A loop phenylalanine marked the binding site on the target, the DUF2441 domain-containing protein from Allisonella histaminiformans, alongside a methionine-rich helix. All structures and binding outcomes here were computed, not measured in the lab.

Target: MNLVKDKIFYHLDTKNFFEPGKSYSIGEKHNPFFAFYERFVPGVMTISNKPNDLMHEMMKYIRERIYEDERLKINPALPSRLKCLWVLPEEHLAERLQYWTGQLNSRKLVKLSCSGNVHRADQRFLLTQPFNFPMQRYMSHKYWSGEMMDEINQTANEEILFTGEIKVLEIMPINL

Starting binder: NFRKQLKFLLSNDGEDFESIYKFMLEMYEEMKEFKKENNDDEGEISPEVLKIFLKYFKKILEVLEKEIEKDKKK

Co-folded model of the target and the binder:
Amino acid sequence: MNLVKDKIFYHLDTKNFFEPGKSYSIGEKHNPFFAFYERFVPGVMTISNKPNDLMHEMMKYIRERIYEDERLKINPALPSRLKCLWVLPEEHLAERLQYWTGQLNSRKLVKLSCSGNVHRADQRFLLTQPFNFPMQRYMSHKYWSGEMMDEINQTANEEILFTGEIKVLEIMPINL
Amino acid sequence: NFRKQLKFLLSNDGEDFESIYKFMLEMYEEMKEFKKENNDDEGEISPEVLKIFLKYFKKILEVLEKEIEKDKKK
Repeated sequence: MNLVKDKIFYHLDTKNFFEPGKSYSIGEKHNPFFAFYERFVPGVMTISNKPNDLMHEMMKYIRERIYEDERLKINPALPSRLKCLWVLPEEHLAERLQYWTGQLNSRKLVKLSCSGNVHRADQRFLLTQPFNFPMQRYMSHKYWSGEMMDEINQTANEEILFTGEIKVLEIMPINL
Repeated sequence: NFRKQLKFLLSNDGEDFESIYKFMLEMYEEMKEFKKENNDDEGEISPEVLKIFLKYFKKILEVLEKEIEKDKKK
């Protein structure tokens, strides 16, 4: 099921971008995680001066370009990782938030009404280090197929990509 | 740490990625040499380190685009 209408999702907002009662269109611009990769504009985004961190960013860019190419081959209508919003389903929300404890100190939980395209994927198919193109293509194909690696760790490893129209219903602070 | 990882990947005959791994290793070594010479260890990316990064980014992007284009044409 790739299309939703007025479906409730949640988003962990680390940028304080969303405002209550406002509507947004998701999918035309690169999301904040990938905007700088197309331009590499100094001062727009903090980039580490350390070679190891820069190598990691380059590896991440290579991965994302291969995954985007696989998306376009499999189904161009799927939400692009480069332009999507990551959302959490309402089901098992409390459990899902427990897995994000390390990130909750600086985040707000945004409740959304979403109408558009969704893709459910297992984040364990995101190959964190490049091996070779056949392996990257295999793992990205699994990611875009929506296959879950197993049944026992789905809540902890599920990610949902969304593109389309959203309305911000509520913003709740997550502090501790 | 990444130097060892990159050399390991090269030694495992990653044909499709070989040029990319070589460029990444060259970039890493060039950045390390510049930072050692100039004591440039912290803060936001300096203009000189950024130039090195962008130089190799262009080389890597050319290889990636060629691989992507081959898949689209067939």

The binder had three helices and 74 residues. Each trial made substitutions in the template, the best design up to that point.

Trial 1 was Y21D+D40E+L50K. Binder Y21, in helix 2, had packed on target F131 and hydrogen-bonded to its backbone, loop residue D40 had bonded to target N49, and L50, in helix 3, had rested on target P42. Affinity was predicted to decrease, and no reliable complex emerged. Replacing two packing side chains with charges may have been costly, but the effects could not be separated.

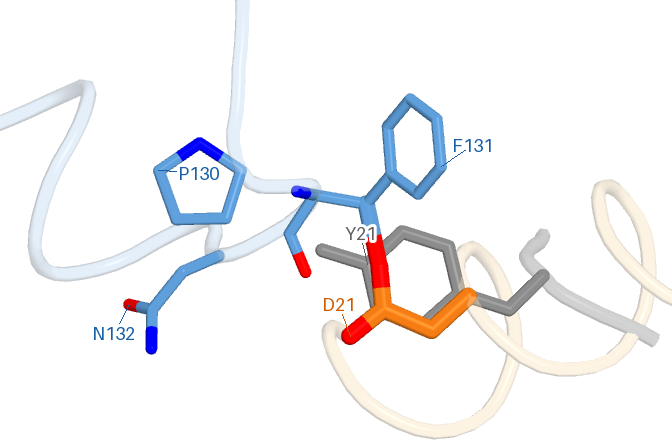
Y21D beside target P130, F131 and N132, with the old side chain gray, the new one orange and target residues blue. Each close-up shows one of several predicted models, with close polar atoms joined by dashes; the text follows the consensus of the predictions, so the two can differ.

Trial 2, I20V, shortened a helix 2 residue that grazed target I62. Modelled association was on par with the template. Valine grazed I62 too, so the missing methyl group apparently contributed little.

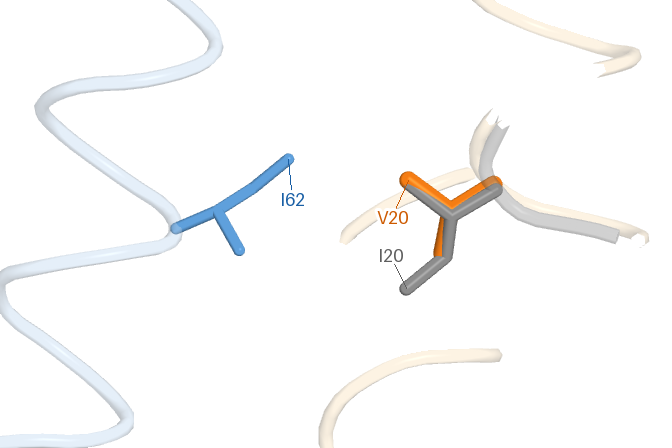
I20V beside target I62.

Trial 3, E65R, reversed a helix 3 charge that had formed a salt bridge with target R65. Predicted binding was weaker, with no dependable pose. Two arginines facing each other probably turned attraction into repulsion.

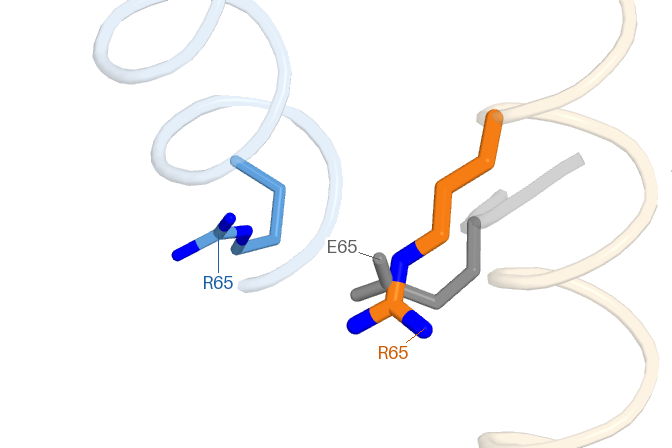
Binder E65R beside target R65.

Trial 4, E44L, changed a loop residue that brushed target I47 and N49. The computed interaction persisted essentially unaltered. Leucine made the same glancing contacts, suggesting too little burial to reward a hydrophobic side chain.

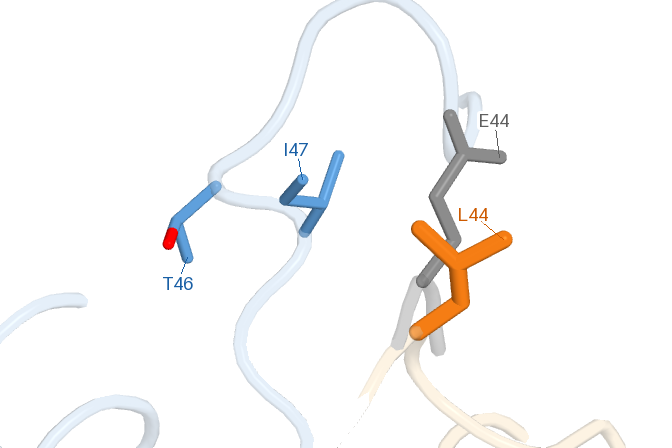
E44L beside target T46 and I47.

Trial 5, G43H, replaced a loop glycine in faint contact with target S48 and N49. Affinity was expected to increase, and this became the template. Binder H43 formed a backbone-to-backbone hydrogen bond with target N49, so the benefit may have come from settling a flexible loop rather than from the imidazole ring.

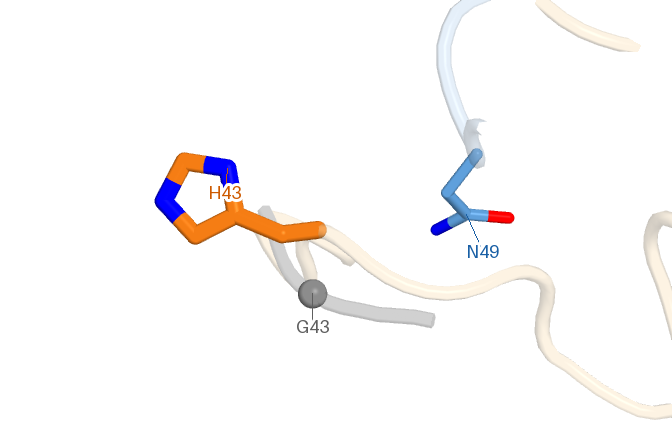
G43H beside target N49.

Trial 6 was L6A+M31R+E44L. Binder L6, in helix 1, had no lasting target contact, M31, in helix 2, packed on target P51 and L54, and E44 skimmed target N49. Association was strongly disfavored in the prediction, which found no convincing pose. E44L had been harmless alone, leaving a charge on a nonpolar patch at 31, or lost bulk at 6, as likelier causes.

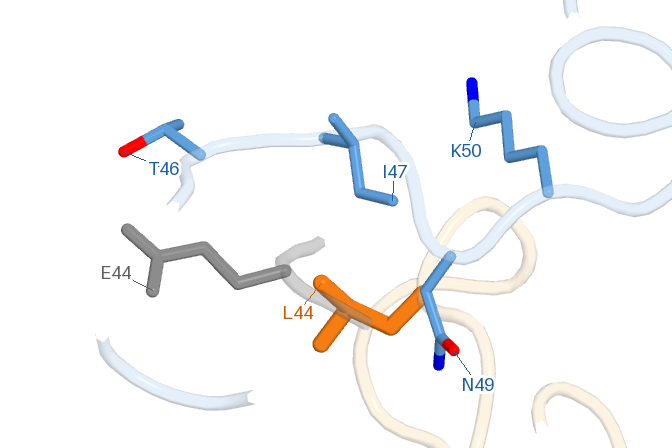
E44L near target I47, N49 and K50, with the variant laid onto the earlier pose.

Trial 7 was F2Y+E42Q+I45K. Binder F2, in helix 1, lacked a steady contact in this template. In the loop, E42 made a backbone hydrogen bond to target N49, and I45 packed on target I47 and L54. Predicted binding matched the template's. Binder Y2 lay against target N52, M55, H56 and M59. Binder K45 and E44 made backbone bonds to target N49, while positions 35, 40 and 42 lost their bonds to it. Gains and losses may have cancelled.

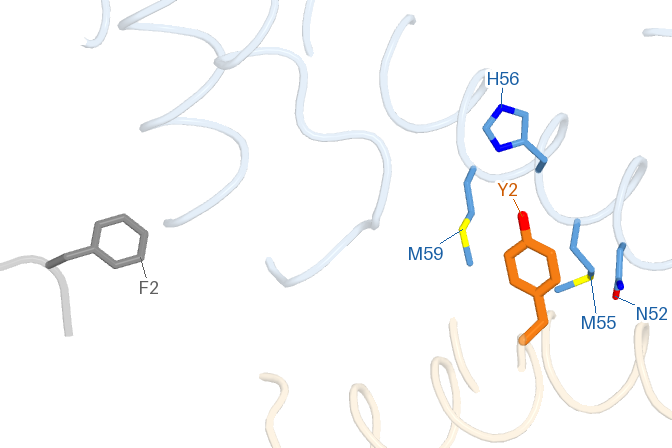
F2Y beside target N52, M55, H56 and M59, with the old binder laid onto the new pose.

Trial 8, F53I, removed a helix 3 ring that sat among target F40, L54 and M58. The modelled interaction weakened sharply, leaving no trustworthy pose. Isoleucine is also hydrophobic, but probably lacked the reach and flat face to span those residues.

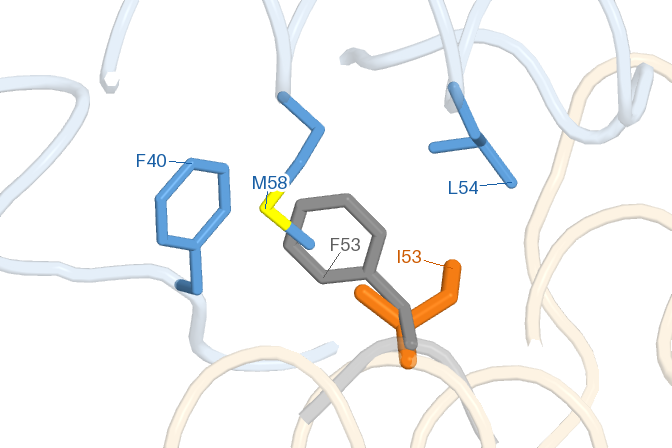
F53I beside target F40, L54 and M58, with the variant laid onto the earlier pose.

Trial 9 was L6E+M27L+L61F. Binder L6 had no persistent target contact, M27, in helix 2, lay on target M55 and M58, and L61, in helix 3, met target Y61. Affinity was predicted to fall steeply, and the complex could not be placed reliably. The added charge, branching or bulk could each have disturbed packing.

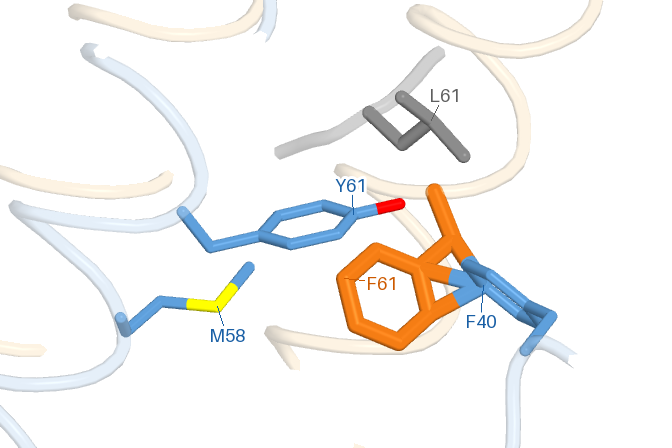
L61F near target F40, M58 and Y61.

Trial 10, M31N, changed only the methionine lying on target P51 and L54. Computed association was heavily disfavored, with no credible pose. A short, polar amide probably could not cover this patch. Together with trial 6, this suggested that position 31 needed a nonpolar side chain.

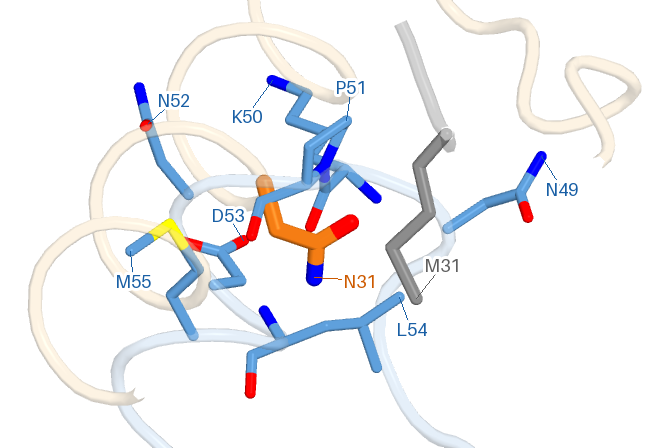
M31N near target P51, L54 and M55, with the variant laid onto the earlier pose.

Trial 11, F17L, replaced a helix 2 ring nestled against target F131, N132 and F133. Predicted binding was far weaker, and the pose became uncertain. Leucine's short, forked side chain may have been unable to reach along this stretch.

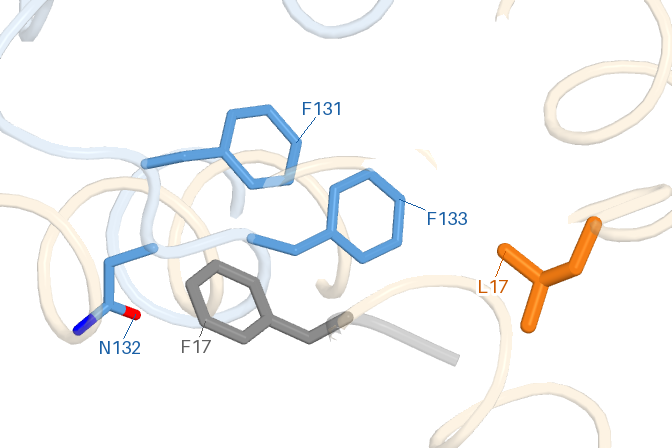
F17L beside target F131, N132 and F133, with the variant laid onto the earlier pose.

Trial 12, V49S, altered a helix 3 residue that lightly touched target N49 and L54. The interaction weakened in the model. Serine grazed only N49, and although binder F2 gained a contact with target N52, binder Y28, K32 and S46 lost theirs with target M55, P51 and N49, respectively. Valine may have braced the surrounding interface.

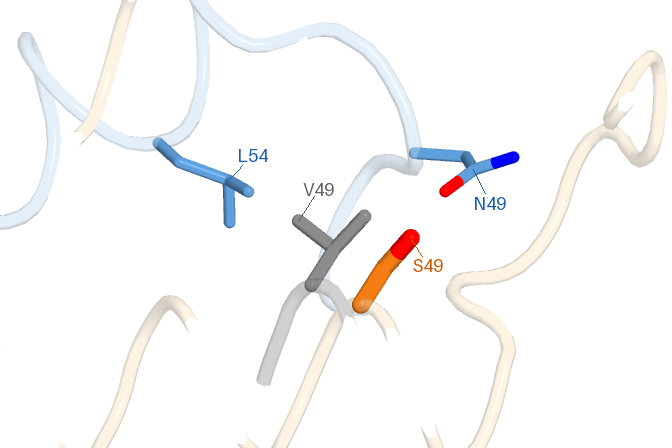
V49S beside target N49 and L54.

Trial 13, F57K, exchanged a helix 3 ring that packed on target M58 and Y61. Affinity was expected to rise, and the variant became the template. Lysine packed on target F40, M58 and Y61 and hydrogen-bonded to the backbone of target Y37 and E38. Its long stem apparently stood in for the ring while its amine reached polar partners. Binder L9 and I20 also gained contacts with target P134 and F133, so the gain may not have been purely local.

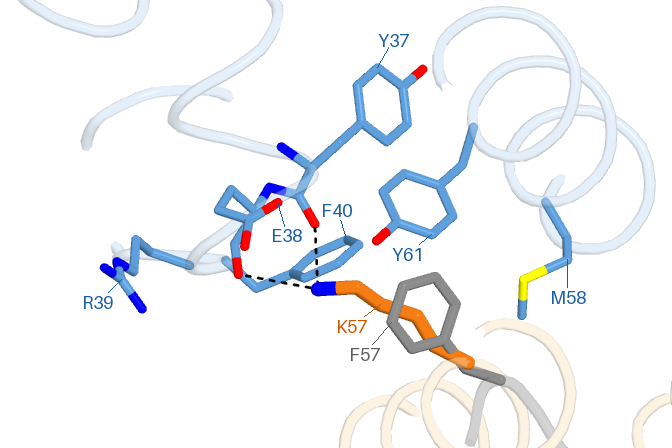
F57K near target Y37, E38, F40, M58 and Y61.

Trial 14, G14D, changed a glycine between helices 1 and 2 that had no steady target contact. Predicted association was level with the template, which was retained. Aspartate only brushed target P134, seemingly too little contact to matter.

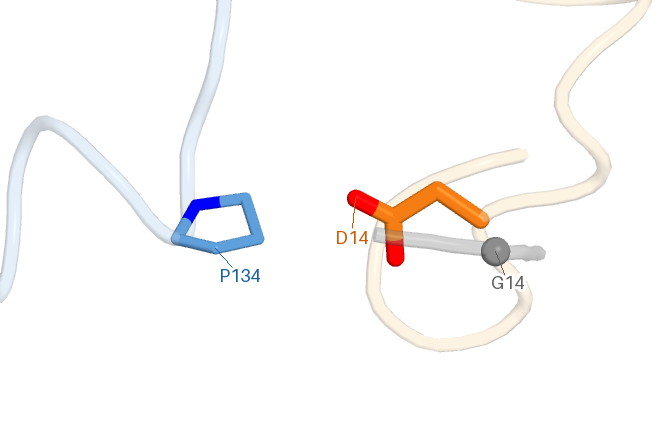
G14D beside target P134.

Trial 15 was F2I+D13S+D71E. Binder F2 and loop residue D13 had no stable contacts, while D71, in helix 3, formed salt bridges with target K73 and R137 but lay near the like charge of target D69. Modelled binding was stronger, and all three substitutions entered the template. Binder I2 packed on target N52 and M55, and S13 grazed target P130 and F131. Binder E71 kept the bridge to target R137, reached target F133 and no longer crowded target D69. Binder Q5 and L6 also engaged the target, while K57 lost its bond to target E38. Closer helix 1 packing and less repulsion were both plausible reasons, but neither was isolated.

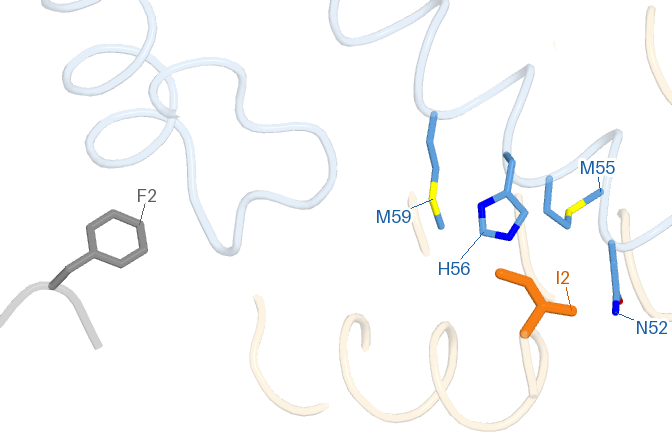
F2I near target N52, M55, H56 and M59, with the old binder laid onto the new pose.

Trial 16 repeated G14D, with the glycine now making a backbone-to-backbone hydrogen bond to target F131. The predicted interaction strengthened, and the substitution was carried forward. Aspartate kept that bond and packed on target N132. Binder F17, I20 and L64 gained contacts, while L6 and D16 lost some. The contrast with trial 14 suggested that aspartate helped only once this loop lay against the target, perhaps aided by removal of the neighboring charge at binder position 13.

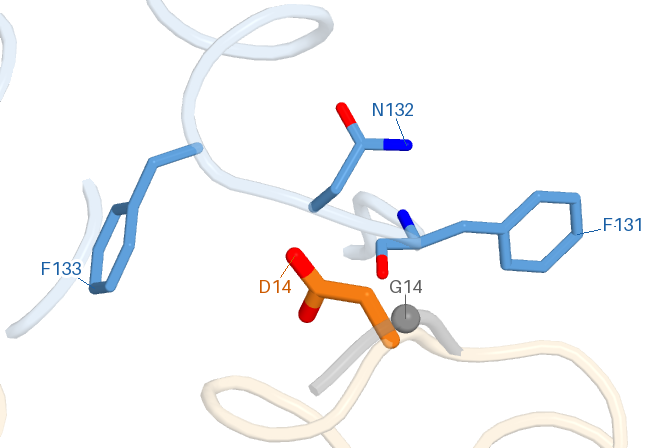
G14D beside target F131, N132 and F133.

Trial 17, F17M, replaced a ring that by then touched target I62 and P130 through F133. Affinity was expected to stay put, and the template was unchanged. Methionine kept all those contacts except I62. Its unbranched length may have supplied the reach that leucine lacked, though leucine was tried in an earlier template.

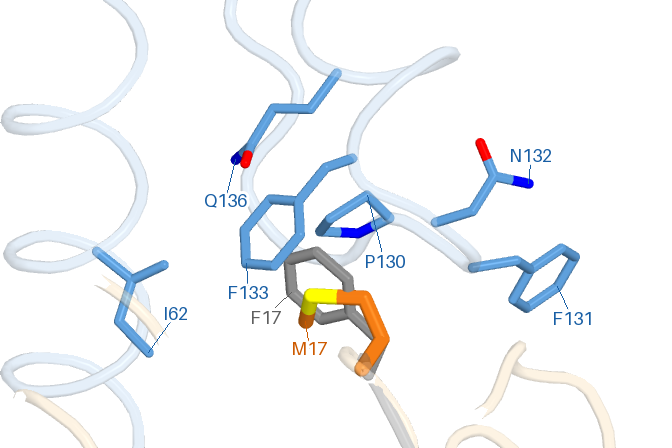
F17M near target I62 and P130 through F133.

Trial 18, K57F, reverted the lysine that packed on target F40, M58 and Y61 and bonded to the backbone of target Y37. Computed association was on par with the template, so lysine stayed. Phenylalanine kept the packing without the hydrogen bond, and binder L64 gained a contact with target Y61. Lysine's earlier advantage therefore appeared to depend on the surrounding design.

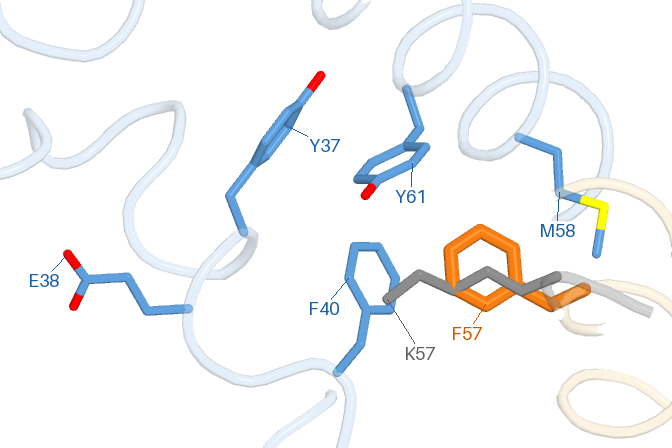
K57F near target Y37, F40, M58 and Y61.

The best design came from trial 16 and carried F2I+D13S+D14 in place of the original F2, D13 and G14, together with G43H+F57K+D71E. It was predicted to bind far better than the starting binder, with a confidently modelled interface.

Final binder: NIRKQLKFLLSNSDEDFESIYKFMLEMYEEMKEFKKENNDDEHEISPEVLKIFLKYKKKILEVLEKEIEKEKKK

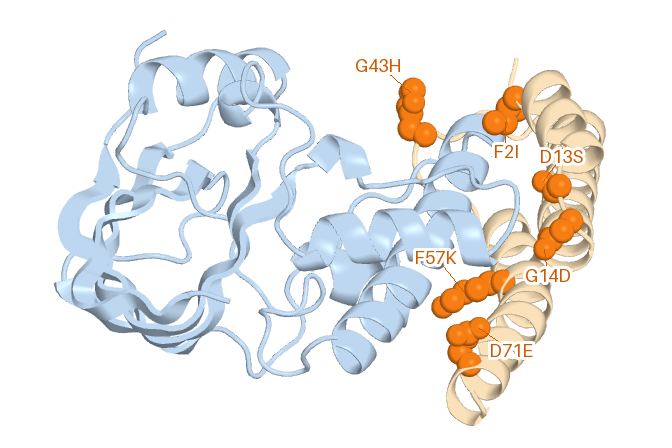
The final complex, with the target pale blue, the binder pale orange and side chains that differ from the start as orange spheres.

The predictions favored broad nonpolar coverage of the target's methionine-rich helix. The clearest needs were an aromatic ring at binder 53 against target F40, L54 and M58, methionine at binder 31 against target P51 and L54, and phenylalanine or methionine at binder 17 along target P130 through F133. Binder M24, M27 and Y28 completed this surface, though none was varied alone. Binder 57 accepted lysine or phenylalanine, both able to pack on target M58 and Y61.

Around that core, the predictions favored backbone hydrogen bonds to target N49 and F131, made by binder H43 and D14, the latter helpful only in a template carrying F2I+D13S+D71E. They also favored an acidic residue at binder 65 opposite target R65, while binder E71 paired with the target's basic K73 and R137 during the run. The substitutions to avoid were shorter, branched side chains at binder 17 and 53, polar ones at 31 and 49, and a positive charge at 65.